Scientist: The target is a plasmid stabilization protein from Campylobacterota, possibly one domain of it: MEQSVRFDLEFDVIVQFIAKDSPLRALKFFDEVIDKIENIPNNPYAYRKKENAIDKNVRELIYKGYTIPFEIDNKKQKIIILGIFNQNLWE

The starting nanobody is: QVQLQESGGGLVQAGGSLRLSCAASGNTSPYSTEGWYRQAPGKEREFVAAILSENVILYADSVKGRFTISRDNAKNTVYLQMNSLKPEDTAVYYCASKSRSYWGQGTQVTVSS

This is the structural model for those sequences.
């Protein structure tokens, strides 16, 4: 499993934002997101397809109002985490 | 399983410094968090510092500017550099990993006036 640079940057921003309110909430959020991502390879096709459908091997993990798109690379047999963003920004 | 082993505690005068070490062994993830917590007599265990990623480091307000957490990935070791120590920093310091699922045995830090 592989995390993109975009995911790393977006995740860092979100965690630091939460940490301004509570470092413990930020730590818990970080660990929970990582646990959810590490579970994706167990059943990657159980997650919903990305709505724009440009890339049919892209699916989405939804957690606490955040969207985490990921790509299933069948040729290399790996999962690529593409990003993390707040769904409220889609308005 | 992860095993955590703290070292570096001791007795120090107020204004002094100590460096704590936390060696981790076992199956570690590149995304695992390591952190430091402390418990003074008669108080709840409280958060001190944690490293979440290469770029995300968290501190409790009470230690900001005085304590520095760092990691040596080659040694699987996390350090807590404690400067400008105060008597209120006296506690047993614990290393913990992954949402506090794995804890070390603790190391006593005593700061005398």
């Amino acid at each position: 499993m592989e995390q993109s640079v975009r995911f790393d940057l977006e995740f860092d921003v979100i965690v630091q934002f939460i940490a301004k309110d509570s470092p413990l909430r930020a730590l818990k959020f970080f660990d929970e997101v990582i646990d959810k991502i590490e579970n994706i390879p167990n059943n990657p096709y159980a997650y919903r397809k990305k709505e724009n459908a440009i890339d049919k091997n892209v699916r989405e993990l939804i957690y606490k109002g955040y969207t985490i798109p990921f790509e299933i690379d069948n040729k290399k047999q790996k999962i690529i985490i593409l990003g993390i963003f707040n769904q409220n920004l889609w308005e | 399983q992860v095993q955590l082993q703290e070292s570096g505690g001791g007795l120090v005068q107020a204004g002094g410094s100590l460096r704590l070490s936390c060696a981790a062994s076992g199956n570690t993830s590149p995304y695992s968090t390591e952190g430091w917590y402390r418990q003074a007599p008669g108080k709840e265990r409280e958060f001190v510092a944690a490293i979440l990623s290469e770029n995300v480091i968290l501190y409790a307000d009470s230690v900001k500017g005085r304590f520095t957490i760092s990691r040596d990935n080659a040694k699987n070791t996390v350090y807590l550099q404690m400067n400008s120590l105060k008597p209120e920093d006296t506690a047993v310091y614990y290393c913990a990993s992954k949402s506090r699922s794995y804890w070390g045995q603790g190391t006593q830090v005593t700061v005398s006036s």

Colleague: All structures and outcomes here come from computation, with nothing measured experimentally.

Scientist: Numbering sequentially along each chain, what do L52I in CDR2 and S99G in CDR3 do?

Colleague: The variant ranks worse than the start. Leu52 rests against the target's Leu27 and Phe30, while Ser99 hydrogen-bonds to its Asp31. Isoleucine branches closer to the backbone and glycine removes a hydroxyl, so either could disturb the fit, but the variant has no reliable pose to show how.

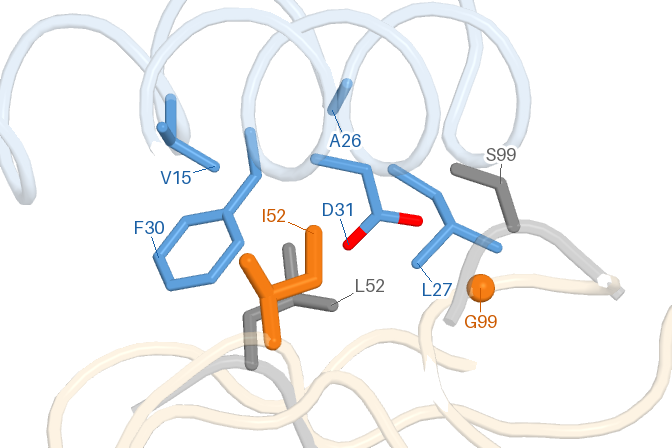
L52I and S99G overlaid on the earlier pose near target Leu27, Phe30 and Asp31, with old side chains gray, new ones orange and target residues blue. In every panel, a dashed line is a polar contact in that particular model; a bond that most other predictions lack is treated as absent in the text.

Scientist: What about L52S and S99I at the same positions?

Colleague: Binding is predicted to be far worse, and the model cannot place the binder confidently. Serine offers little to the target's hydrophobic Leu27 and Phe30, and an isoleucine side chain cannot hydrogen-bond to its Asp31, so both may be mismatched.

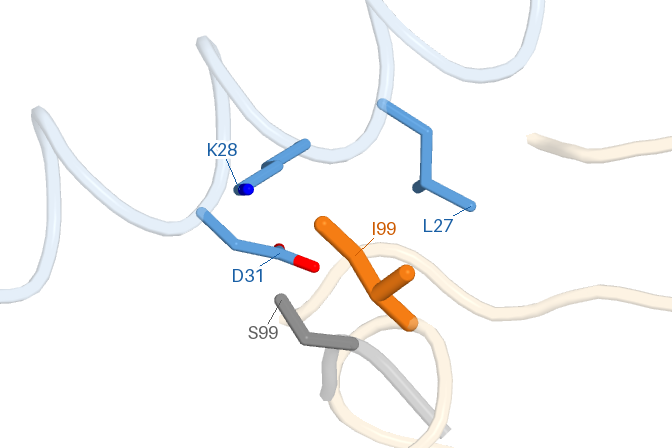
S99I overlaid on the earlier pose, beside target Leu27, Lys28 and Asp31.

Scientist: And L52N with R100K in CDR3?

Colleague: That ranks far worse, with no dependable pose. The binder's Arg100 has no steady target contact, and lysine keeps its charge. Suspicion therefore falls on polar asparagine facing the target's Leu27 and Phe30, though its effect is not isolated.

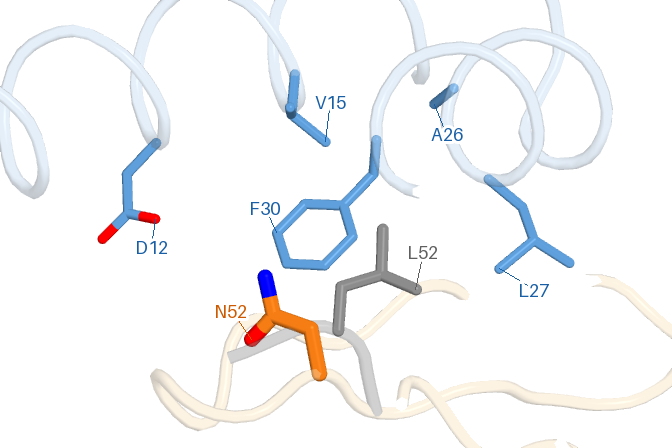
L52N overlaid on the earlier pose, near target Val15, Leu27 and Phe30.

Scientist: How do L52Y and L58E, both in CDR2, fare?

Colleague: The predicted effect is strongly negative. Both leucines lie against the target's Leu27. Tyrosine may be too bulky there, and glutamate would bring a charge to a nonpolar surface, but the new contacts are uncertain.

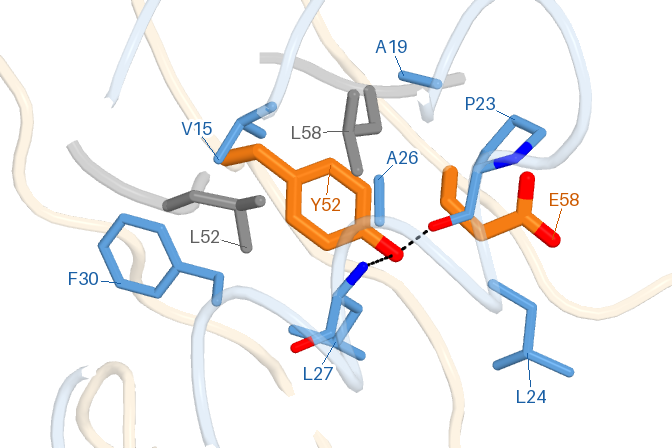
L52Y and L58E with target Ala19, Pro23, Leu27 and Phe30.

Scientist: What happens with Y31L in CDR1 and L52A?

Colleague: The modelled interface improves, and this variant becomes the incumbent. Where Tyr31 touched the target's Gln3, Leu31 meets its Ile34, a natural hydrophobic pairing. Ala52 keeps target Phe30 but gives up Leu27, and the binder's Thr33 gains packing and a backbone hydrogen bond with target Asp31. Smaller side chains may let CDR1 settle closer, though neither change can take the credit alone.

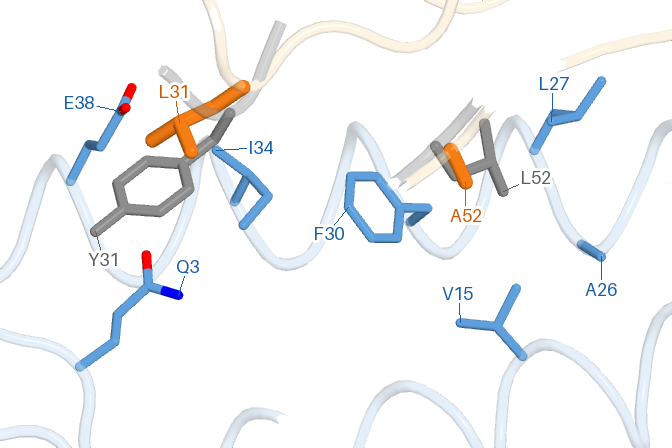
L52A and Y31L with target Gln3, Leu27, Phe30 and Ile34.

Scientist: Building on that, what about S32A in CDR1 with L58F?

Colleague: It ranks about the same, so neither change is kept. Binder residue 32 only grazes target Asp31 either way. Phe58 retains leucine's contacts with target Ala19, Pro23 and Leu27 and adds Ala26, but the binder's framework Phe47 loses Pro23, perhaps offsetting the gain.

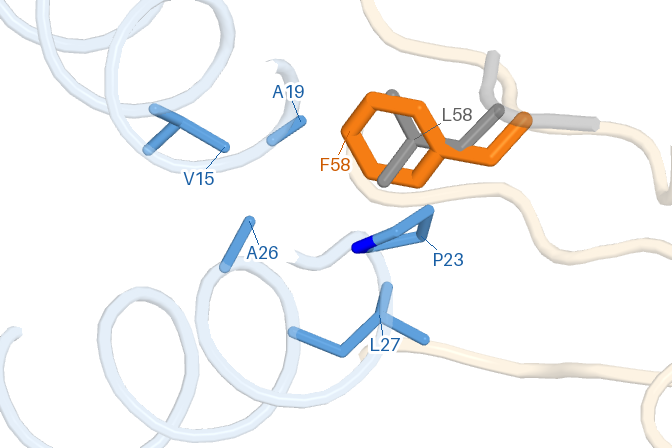
L58F among target Ala19, Pro23, Ala26 and Leu27.

Scientist: And L31E together with A50L in CDR2?

Colleague: The pair is predicted to weaken binding greatly, and no trustworthy pose emerges. Glutamate is a poor substitute for Leu31 against the target's nonpolar Ile34. Ala50 already reaches target Leu27 with just a methyl group, so leucine may crowd it.

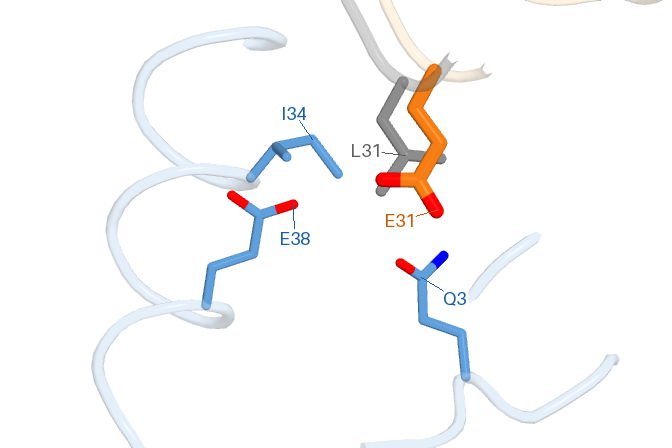
L31E overlaid on the earlier pose, near target Gln3, Ile34 and Glu38.

Scientist: What do T33S and E34K do in CDR1?

Colleague: They rank better, and both are carried forward. Ser33 preserves threonine's hydrogen bonds to target Asp31 and its contact with Phe30, while shedding the packing against Leu27 and Asp31. Elsewhere, binder Ser29 and Asn55 gain hydrogen bonds to target Glu38 and Asp12, respectively, and Ser99 stops leaning on Asp31. Binder residue 34 makes no steady contact before or after. Its charge reversal might suit this acidic surface from a distance, but that is an inference.

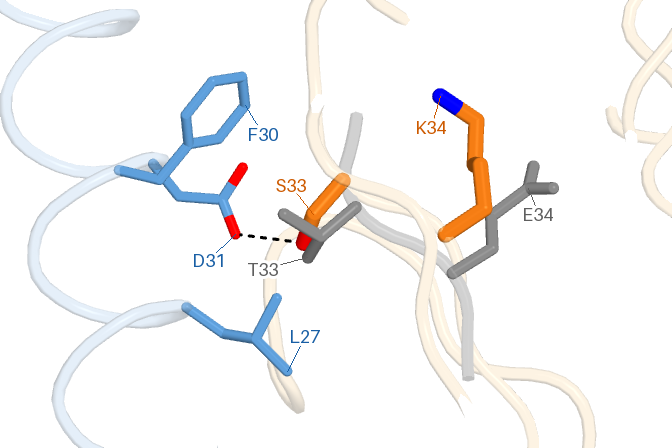
T33S and E34K with target Leu27, Phe30 and Asp31.

Scientist: How about S33K with R100W?

Colleague: This variant is predicted to bind far worse, and its placement is unresolved. Lysine might seem a good partner for target Asp31, but Ser33 already bonds to it right beside Phe30, probably leaving little room. Arg100 only brushes target Leu24, and tryptophan's contribution is unclear.

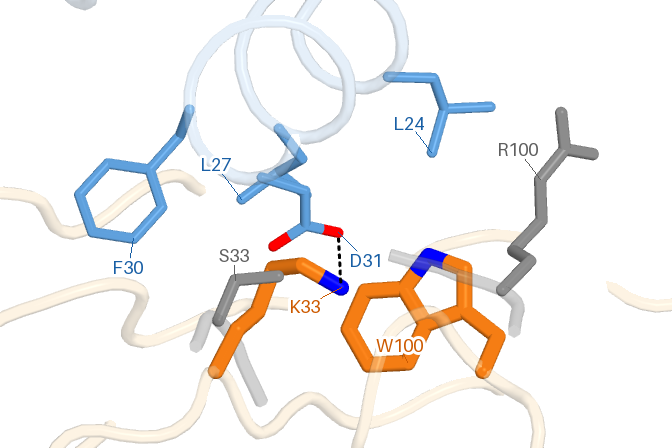
S33K and R100W with target Leu24, Leu27, Phe30 and Asp31.

Scientist: What if L58F comes with T28I in CDR1?

Colleague: The predicted effect is positive, making this the incumbent, though the contacts do not explain why. Binder residue 28 has no steady partner in either form, and Phe58 covers the same target Ala19, Pro23 and Leu27 as leucine. Framework Tyr37 and Phe47 even lose target Leu24, and Phe47 loses Pro23. Since L58F was part of a neutral pair earlier, its own contribution remains open.

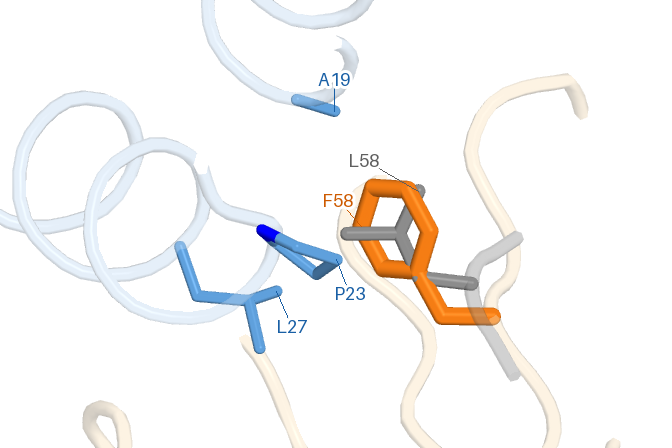
L58F against target Ala19, Pro23 and Leu27.

Scientist: What about restoring the original leucines with A52L and F58L?

Colleague: The modelled interface deteriorates. Leu52 reaches target Leu27 as well as Phe30, but Leu58 lets go of Leu27. In CDR3, Ser99 also loses that residue, and Lys98 loses target Asp31. A larger residue 52 may displace other binder contacts, although the loss of the ring at 58 could matter too.

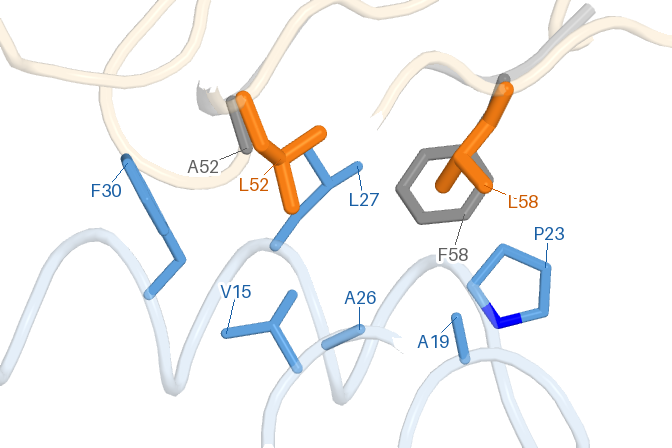
F58L and A52L with target Ala19, Pro23, Leu27 and Phe30.

Scientist: And A52F with its CDR2 neighbour S53R?

Colleague: It ranks far worse. Phe52 extends from target Phe30 to Val15, Ala26 and Leu27, and Arg53 replaces serine's hydrogen bond to target Asp12 with salt bridges to Asp8 and Asp12. However, binder Asn55 loses its backbone bond to Gln16, and Phe58 loses Pro23 and Leu27. The added bulk seems to win local contacts by prying away the rest of CDR2.

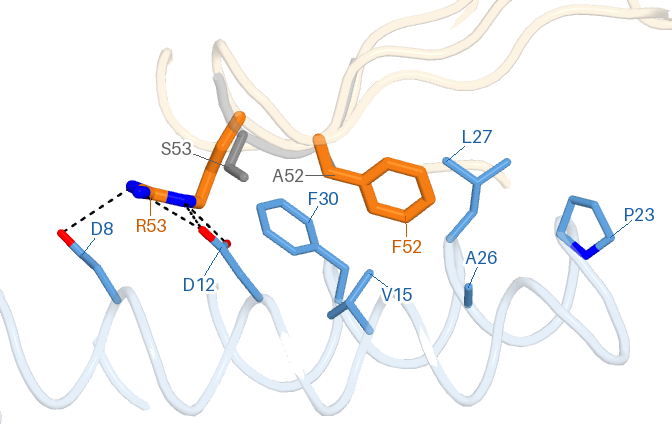
A52F and S53R with target Asp8, Asp12, Val15, Leu27 and Phe30.

Scientist: Further along CDR2, what do N55G and V56I do?

Colleague: They are predicted to weaken binding. Gly55 keeps the backbone hydrogen bond to target Gln16. Ile56 stays on target Asp12 but trades Gln16 for Val15, and binder Ser99 comes off Leu27. Glycine's flexibility or isoleucine's extra size could be responsible.

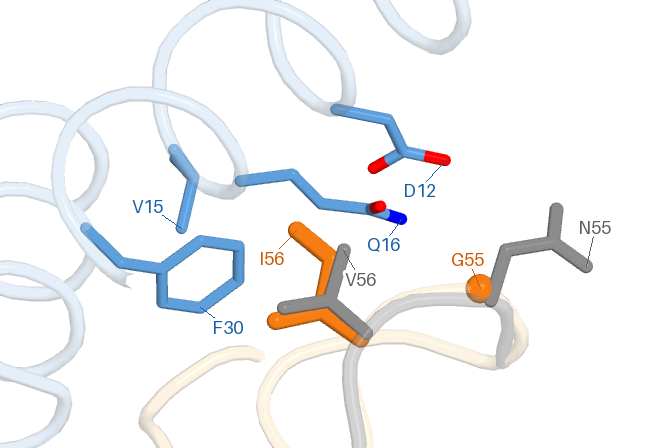
V56I and N55G with target Asp12, Val15 and Gln16.

Scientist: How does CDR1 respond to S29Y and S33R?

Colleague: Predicted binding is much worse, with no convincing pose. The serines hydrogen-bond to target Glu38 and Asp31, respectively, and much longer side chains probably cannot reproduce that geometry, even with arginine's complementary charge.

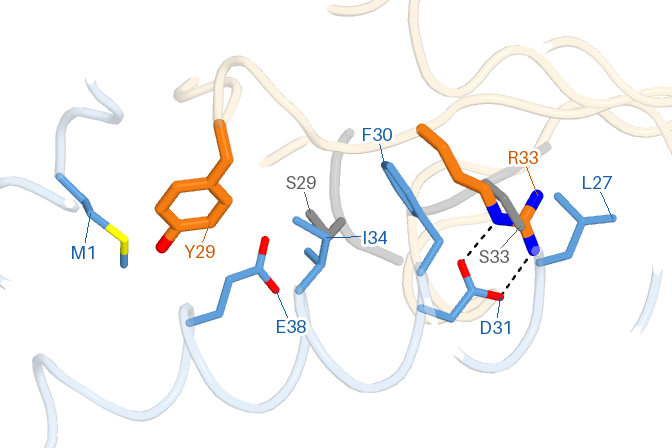
S33R and S29Y with target Phe30, Asp31, Ile34 and Glu38.

Scientist: What about S53F with F58L?

Colleague: The modelled interface deteriorates sharply. Phe53 finds target Gln3, Phe11 and Ile34 but has no hydroxyl to bond with Asp12. Leu58 loses target Pro23, and binder Asn55 and Val56 both part from Gln16. The new nonpolar contacts apparently fail to compensate for the disturbed CDR2.

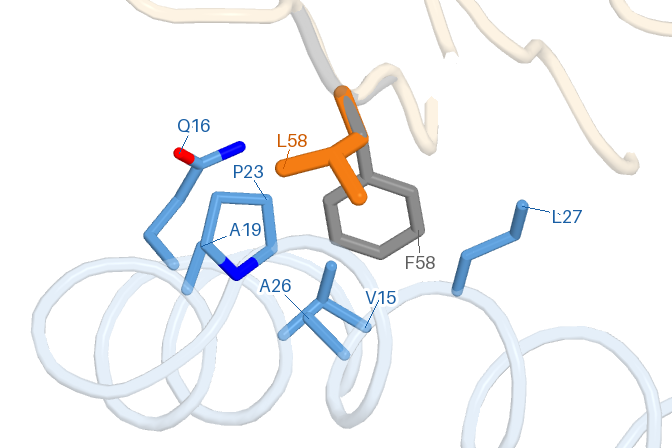
F58L with the old binder overlaid on the new pose, near target Ala19, Pro23 and Leu27.

Scientist: And S33K paired with R100F?

Colleague: That ranks far worse and cannot be placed reliably. Arg100 has only a glancing contact with target Leu24 to lose, whereas Ser33 bonds to Asp31. Crowding by lysine is again plausible, although both Lys33 variants also put an aromatic residue at 100.

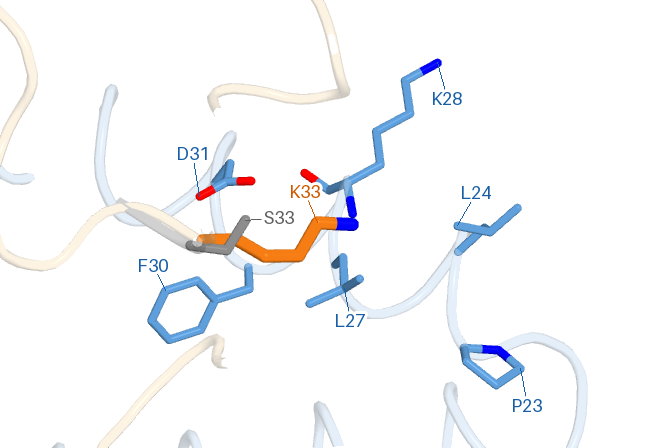
S33K overlaid on the earlier pose, near target Leu27, Phe30 and Asp31.

Scientist: What is the effect of S29F and S32G?

Colleague: The predicted effect is negative. Phe29 forfeits serine's hydrogen bond to target Glu38 and finds no steady partner. Gly32, like serine, only skims target Phe30, Asp31 and Ile34, but may loosen the loop. Glu38 instead touches binder Leu31 and forms a salt bridge with Lys98, while Ser99 loses target Leu27. The gains seem not to cover the losses.

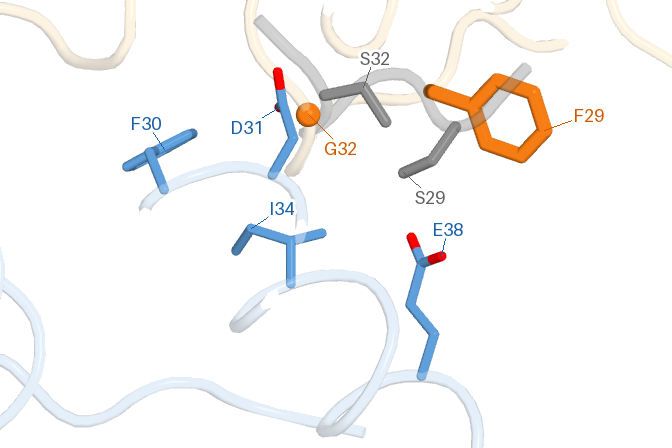
S32G and S29F with target Phe30, Asp31, Ile34 and Glu38.

Scientist: How about S53Y with K98R in CDR3?

Colleague: The variant is predicted to bind far worse. Arg98 preserves lysine's contact with target Asp31 and salt bridge to Asp35, which points toward the other change. Tyr53 swaps the hydrogen bond to target Asp12 for bonds to Gln3 and Asp8, its ring reaching Phe11 and Phe30. Meanwhile binder Val56 loses Asp12 and Gln16, and Ser99 loses Leu27. As with arginine and phenylalanine, bulk at 53 accompanies losses along CDR2.

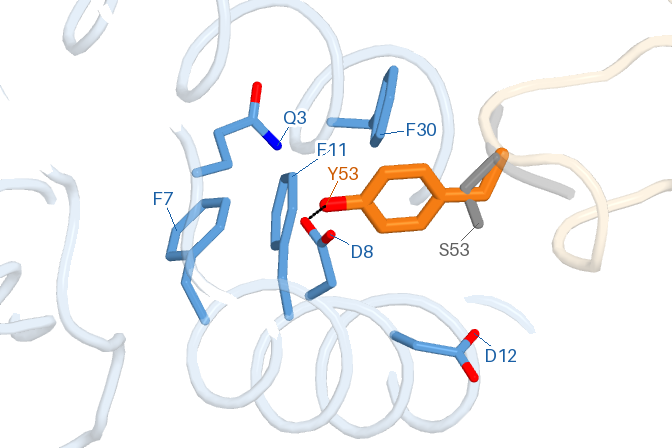
S53Y among target Gln3, Asp8, Phe11, Asp12 and Phe30.

Scientist: And S32E with S33N?

Colleague: They rank far worse. Glu32 turns a marginal contact position into a negative charge near target Glu38, probably repelling it, and binder Ser29 loses its bond there. Asn33 touches target Leu27 and Phe30 and still hydrogen-bonds to Asp31, but the backbone bond is gone. Binder Lys98 and Ser99 also lose packing, though Phe47 regains target Leu24.

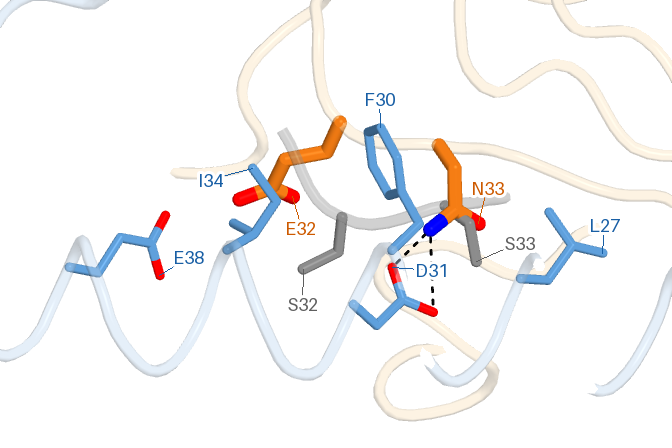
S33N and S32E with target Leu27, Phe30, Asp31 and Glu38.

Scientist: Which design is best overall?

Colleague: The incumbent carrying T28I, Y31L, T33S, E34K, L52A and L58F ranks far better than the start and has a confidently predicted interface: QVQLQESGGGLVQAGGSLRLSCAASGNISPLSSKGWYRQAPGKEREFVAAIASENVIFYADSVKGRFTISRDNAKNTVYLQMNSLKPEDTAVYYCASKSRSYWGQGTQVTVSS

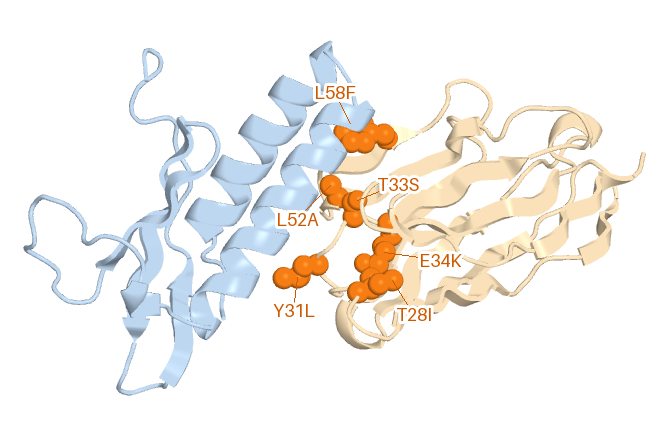
The whole final complex, with the target pale blue, the binder pale orange and side chains that differ from the start as orange spheres.

Scientist: What does this target want from a binder?

Colleague: The predictions favor a close hydrophobic fit to its helices: small Ala50 and Ala52 against target Leu27 and Phe30, Leu31 against Ile34, and Phe58 across Ala19, Pro23 and Leu27. For the surrounding acids, they favor short hydrogen-bonding side chains, with binder Ser29, Ser33 and Ser53 meeting target Glu38, Asp31 and Asp12, respectively, plus a positive charge at 98 for Asp35. The binder's Asn55 backbone and Val56 hold target Gln16, and Ser99 rests on Leu27.

Because the changes come in pairs, these individual preferences are inferences. Still, the predictions argue against bulky residues at binder positions 29, 33, 50, 52 and 53, polar ones at 52, and negative charges at 31, 32 and 58. Extra contacts at one position tend not to pay when neighbouring residues lose theirs.